Fitting a Minibinder to a Fis-like Protein

The helices of this bacterial target, a putative Fis-like DNA-binding protein, present hydrophobic side chains interspersed with charged and polar ones. A binder has to cover that mixed surface while paying for any polar group it takes out of water. Nothing here rests on measurement: all structures and outcomes are predicted.

Target sequence: MGLNSSSNKNNYSLKQTVELALTQYLSDLDGEIPSNLYDKVLSEIEKPLFSTIMDHCENNQSKAASCLGINRGTLRKKLKQYEINP

Starting minibinder, 91 residues: GLAEVEALEREYLELFDIMPDALKKLGDGLKELQAEVDAREPGKAVRRDNRFIRFMNQVHAGMVINAKGFKEDTLEDIEKMKAEARAAEAQ

Structure prediction before any mutation:
């Protein structure tokens, strides 16, 4: 990648946005401790990610796993969990 | 060399092709989740789910803005790399 500078060239704010949004979310919980937050957030992101990758790979699980950089068994388990390509 | 830069370009172009689709599907999924929550009786669980959806909508908006900037900067950098590689191969 041609990002030769150690500083951001386009003011990528995703890290800041996530930190601020999460801080607001935790504050709004009124002291309640969230459960399964990791899985809830991850599943909402992984569902569209895996669905899109499978579309681009024409439903070839081996190709999609290679594209994602994850084990085929792991991908198959998550596709089943998310009900993608039944 | 130029071939290596062009292979890198293909990888990024594939990413830039799939990112808008993935971001659209995330947004659509959050709209569906909001509609399901809106159909329920008011209560503690509904308030909790609305707070989570608000959080995810904020993240989604940030991802959309960030993806546009990343694509523009990356394509600019790749064109510089291609120009350098072409110059080296002409020698």
């Amino acid at each position: 990648m041609g990002l030769n500078s150690s500083s951001n060239k386009n003011n990528y704010s995703l890290k800041q946005t996530v930190e601020l949004a999460l801080t607001q979310y935790l504050s709004d919980l009124d002291g309640e401790i969230p459960s399964n937050l990791y899985d809830k957030v991850l599943s909402e992101i992984e569902k569209p990610l895996f669905s899109t990758i499978m579309d681009h790979c024409e439903n070839n699980q081996s190709k999609a796993a290679s594209c994602l950089g994850i084990n085929r068994g792991t991908l198959r388990k998550k596709l089943k969990q998310y009900e993608i390509n039944p | 060399g130029l071939a290596e830069v062009e292979a890198l370009e293909r990888e990024y172009l594939e990413l830039f092709d799939i990112m808008p689709d993935a971001l659209k599907k995330l947004g659509d999924g959050l709209k569906e989740l909001q509609a399901e929550v809106d159909a329920r009786e008011p209560g503690k669980a509904v308030r909790r789910d609305n707070r989570f959806i608000r959080f995810m909508n904020q993240v989604h908006a940030g991802m959309v803005i960030n993806a546009k900037g990343f694509k523009e900067d990356t394509l600019e950098d790749i064109e510089k790399m291609k120009a350098e590689a072409r110059a080296a191969e002409a020698q």

Every substitution is in the binder. Each mutant is made from, and compared with, the best design so far, called the parent.

Is the mutant with Tyr12 to Ile and Lys25 to Tyr a better binder than the parent? No, it is predicted to be poorer. In the parent's first helix, Tyr12 makes no lasting target contact, while Lys25 lies against the target's Pro48, hydrogen-bonds to its Ser51 and forms a salt bridge with its Asp55. The mutant cannot be placed reliably. A bulky ring may fit badly at position 25, or Tyr12 may support the binder's fold; the effects cannot be separated.

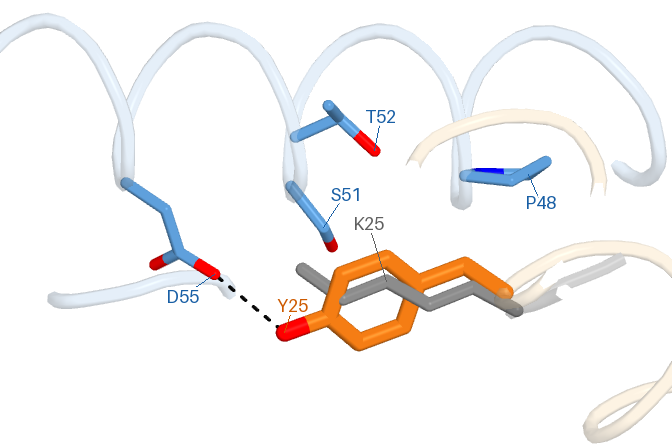
Lys25 to Tyr near the target's Pro48, Ser51, Thr52 and Asp55, with the old side chain gray, the new one orange and target residues blue. Dashes in these pictures mark polar contacts in a single prediction; only those that persist from model to model count as bonds in the text.

Does Arg51 to Ile raise, lower or preserve binding? It raises predicted binding greatly, and this mutant becomes the parent. In the second helix, arginine rested against the target's Tyr25 and Asp28 and hydrogen-bonded to the latter's backbone. Isoleucine gives up that bond but keeps both neighbors and reaches the target's Leu29, suggesting that a branched hydrocarbon suits this patch. The binder's Lys44 and Arg47 also gain polar contacts, while its Phe55 and Met63 lose some packing.

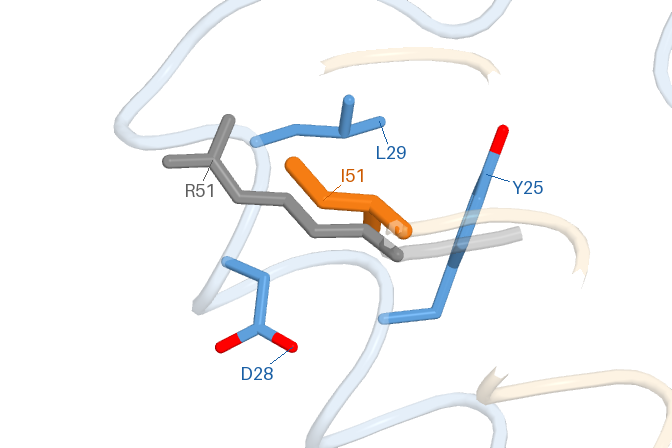
Arg51 to Ile beside the target's Tyr25, Asp28 and Leu29.

Would Ile51 to Ala with Phe55 to Trp make the binder hold the target any differently? Yes, far more weakly, by prediction. The parent's Ile51 covers the patch just described, and its Phe55, a helical turn away, sits against the target's Ala21, Leu22 and Tyr25. No dependable arrangement emerges for the mutant. Alanine may leave a gap, tryptophan may be too large, or both.

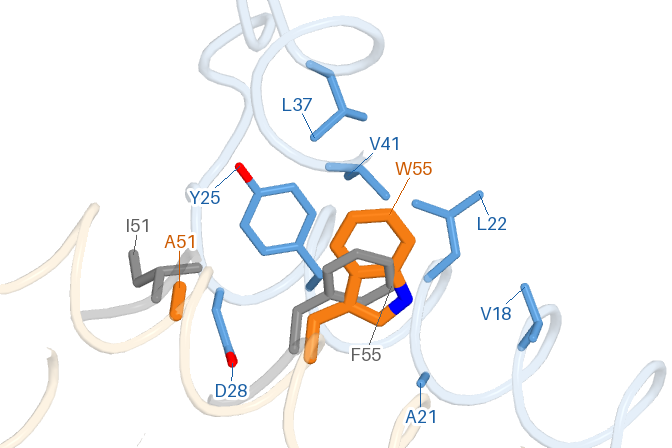
Ile51 to Ala and Phe55 to Trp among the target's Ala21, Leu22, Tyr25 and Asp28.

Is the version with Ala22 to Phe and Leu26 to Met a better binder than the parent? Yes, it is predicted to be better, and both substitutions are carried forward. In the first helix, alanine touched only the target's Thr52, whereas phenylalanine also spreads over its Pro48 and Leu49. Methionine keeps leucine's contact with that proline. The added hydrophobic coverage plausibly helps, though neither substitution is tested alone.

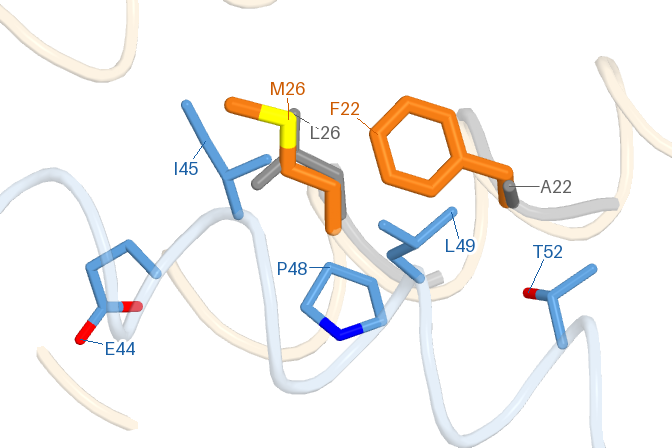
Ala22 to Phe and Leu26 to Met by the target's Ile45, Pro48, Leu49 and Thr52.

Do Phe52 to Asp and Phe55 to Met together raise, lower or preserve binding? They lower predicted binding sharply. The binder's Phe52 lay among the target's Tyr25, Leu37, Lys40, Val41 and Glu44. Aspartate hydrogen-bonds to the tyrosine and pairs with the lysine but abandons the rest, while methionine retains the neighbors of the ring it replaces. The new polar bonds probably cannot repay the lost aromatic packing, although either substitution could contribute.

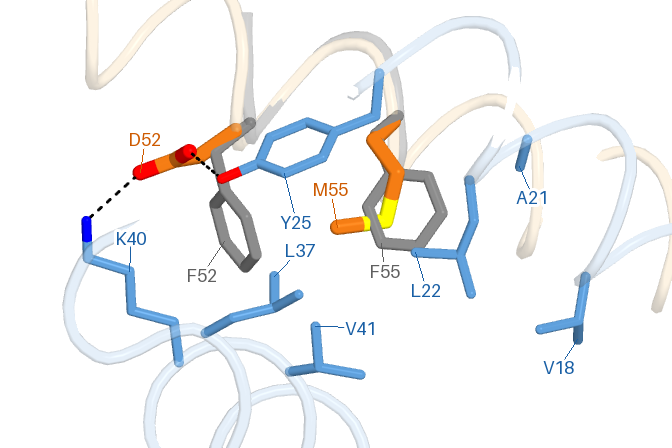
Phe52 to Asp and Phe55 to Met with the target's Leu22, Tyr25, Lys40 and Val41.

Would Phe52 to Arg with Arg54 to Val change how the binder binds? Yes, it is expected to bind more weakly. The new arginine forms a salt bridge with the target's Glu44, but sits near its positive Lys40 and misses its Tyr25, Leu37 and Val41. Valine, also in the second helix, loses the old arginine's salt bridge to the target's Asp28. A charge again seems a poor replacement for the ring, but the lost bridge may matter too.

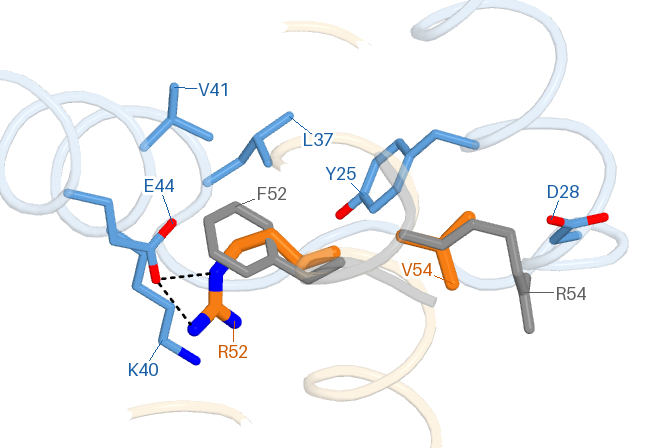
Phe52 to Arg and Arg54 to Val near the target's Tyr25, Asp28, Lys40 and Glu44.

Does the mutant with Asp21 to Lys and Asn66 to Ala bind better than the parent? Yes, it is modelled as the better binder and becomes the parent. Position 21, in the first helix, only grazes the target's Thr52 with either side chain. In the second helix, asparagine leaned on the target's Tyr12 and Leu14, while alanine scarcely reaches that leucine. The binder's Lys25 regains a hydrogen bond to the target's Ser51, but the contacts do not clearly explain the gain. Alanine's preference for helices might contribute.

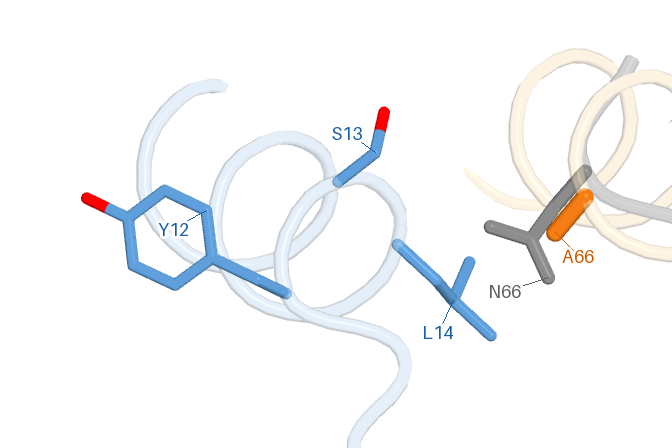
Asn66 to Ala beside the target's Tyr12, Ser13 and Leu14.

Is binding raised, lowered or preserved by Met56 to Phe with Gly62 to Leu? It is predicted to be lowered. In the second helix, methionine met the target's Val41, and phenylalanine adds its Glu44 and Ile45. Leucine presses on the target's Thr17 and Val18, where glycine made hardly any contact. However, the binder's Phe22, Leu30 and Val59 all lose contacts, so the added bulk may unsettle the fit elsewhere.

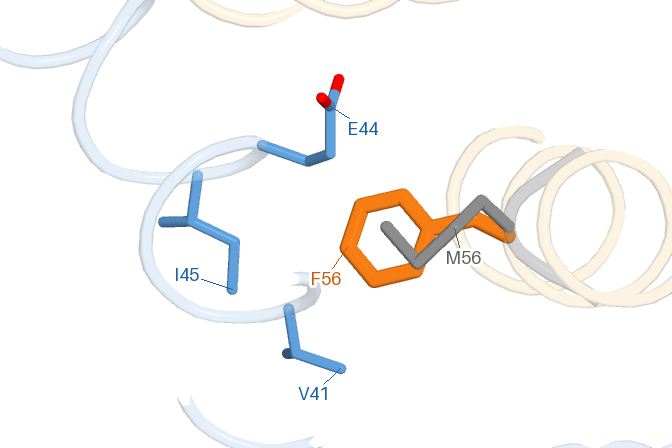
Met56 to Phe against the target's Val41, Glu44 and Ile45.

Would Lys25 to Ala leave the binder binding any differently? No, predicted binding is essentially unchanged, and the parent stays. Alanine still touches the target's Pro48 but loses its Ser51, Thr52 and Asp55. The lysine's polar bonds apparently add little, perhaps because water competes for them. Their loss is therefore unlikely to explain the earlier mutant with tyrosine here.

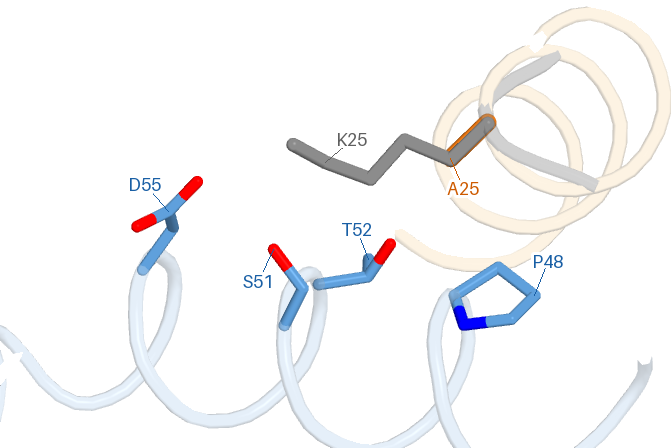
Lys25 to Ala near the target's Pro48, Ser51, Thr52 and Asp55.

Is the Glu14 to Asp version a better binder than the parent? No, they are on par in the prediction. This first-helix glutamate both lies against the target's His56 and hydrogen-bonds to it. The shorter aspartate keeps only the bond, suggesting that the packing is dispensable.

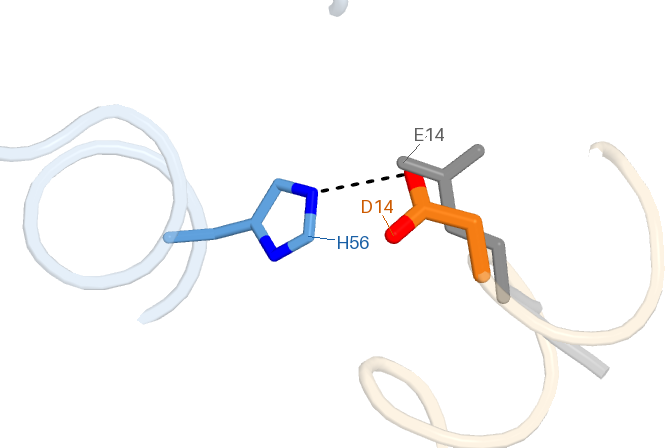
Glu14 to Asp beside the target's His56.

Does Lys25 to Ala with Arg48 to Leu raise, lower or preserve binding? It preserves computed binding. Alanine again retains only the target's Pro48. The binder's Arg48, in the second helix, touched the target's Leu29, paired with its Glu32 and hydrogen-bonded to the backbone of its Ile33; leucine merely rests on that glutamate. Neither positive charge appears essential.

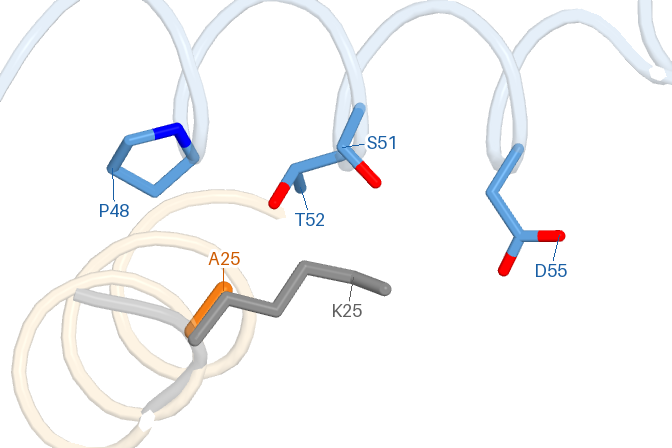
Lys25 to Ala with the target's Pro48, Ser51, Thr52 and Asp55.

Would Arg48 to Gln make any difference to binding? No, essentially none is predicted. Glutamine stays against the target's Leu29 and replaces the salt bridge to its Glu32 with a hydrogen bond, so a neutral polar group seems sufficient.

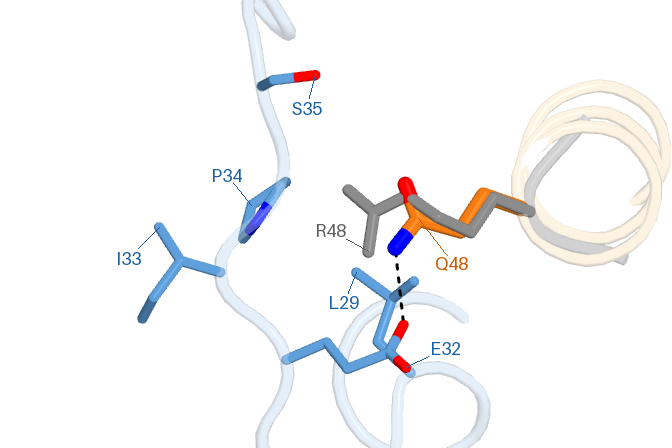
Arg48 to Gln near the target's Leu29, Glu32 and Ile33.

Is the Arg48 to Glu mutant a better binder than the parent? No, they are expected to bind about equally. Glutamate keeps the contact with the target's Leu29 but brings a negative charge near its Glu32. Tolerance of this reversal suggests that water screens the charges beside this target loop.

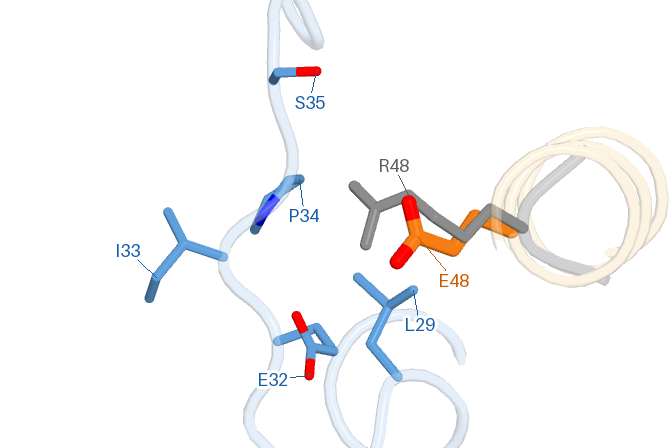
Arg48 to Glu near the target's Leu29, Glu32 and Ile33.

Do Ile18 to Lys and Val59 to Leu raise, lower or preserve binding? Together they lower predicted binding. Position 18, in the first helix, still meets the target's His56, and position 59, in the second, still meets its Val18. Elsewhere, the binder's Phe22 and Gln58 lose the target's Ile45 and Ala21, respectively. The new charge or the larger leucine may shift the fit, but the local contacts do not settle the cause.

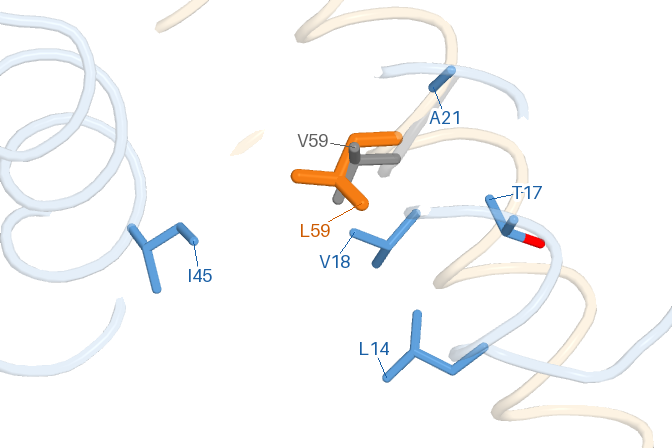
Val59 to Leu among the target's Leu14, Thr17, Val18, Ala21 and Ile45.

Would Lys25 to Ala with Glu72 to Lys alter binding? No, modelled binding is about the same. Alanine once more sheds the lysine's polar bonds while staying on the target's Pro48. Position 72, in the second helix, has no persistent target contact with either charge, which probably explains its tolerance.

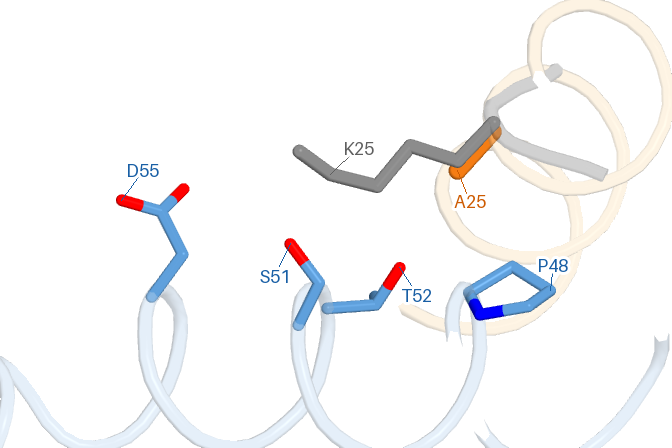
Lys25 to Ala beside the target's Pro48, Ser51, Thr52 and Asp55.

Is the version with Arg48 to Lys and Gln58 to Val a better binder than the parent? No, the prediction puts them level. Lysine keeps the target's Leu29 but drops arginine's bonds to the loop. Farther along the second helix, valine touches the target's Ala21 as glutamine did. Retaining this packing appears to be enough.

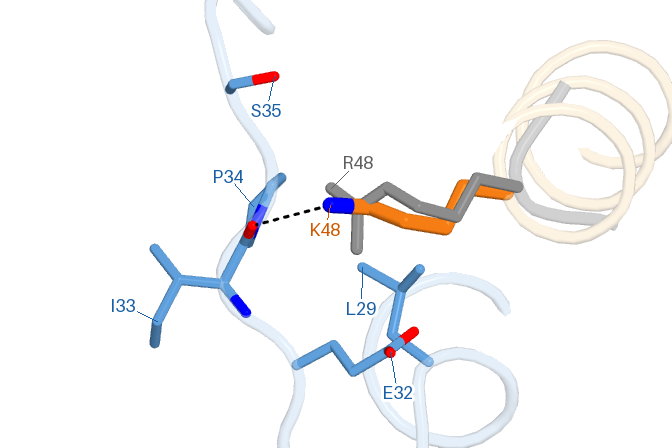
Arg48 to Lys by the target's Leu29, Glu32 and Ile33.

The best design overall carries Asp21 to Lys, Ala22 to Phe, Leu26 to Met, Arg51 to Ile and Asn66 to Ala. Its interface is modelled with confidence, and it is predicted to bind far better than the start.

Its sequence: GLAEVEALEREYLELFDIMPKFLKKMGDGLKELQAEVDAREPGKAVRRDNIFIRFMNQVHAGMVIAAKGFKEDTLEDIEKMKAEARAAEAQ

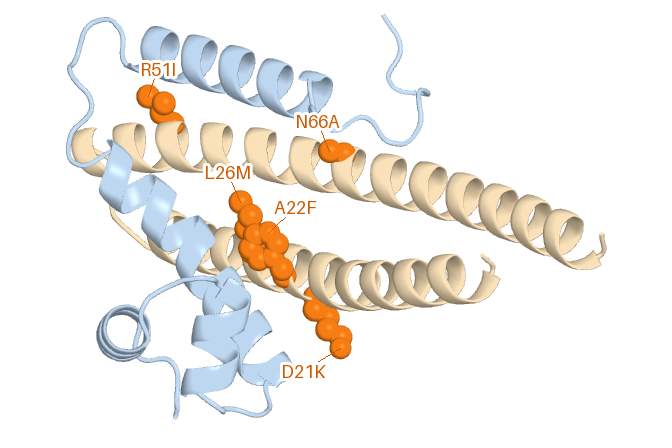
The whole final complex, with the target pale blue, the binder pale orange and side chains that differ from the start as orange spheres.

The predictions favor well-fitted hydrophobic side chains on both binder helices. The clearest case is isoleucine at position 51, against the target's Tyr25 and Leu29. Paired substitutions also support keeping the binder's Phe52 and Phe55, and placing its Phe22 and Met26 around the target's Pro48. The binder's Lys21 and Ala66 are favored together despite scant contact.

Binder positions 14, 25 and 48 are more forgiving, and the salt bridges from the latter two seem optional. The changes to avoid, each seen only alongside another, are a charge at binder position 52 or 18, alanine at 51, and extra bulk at 25, 55, 56, 59 or 62. In these predictions, the target rewards covering its hydrophobic patches without crowding them.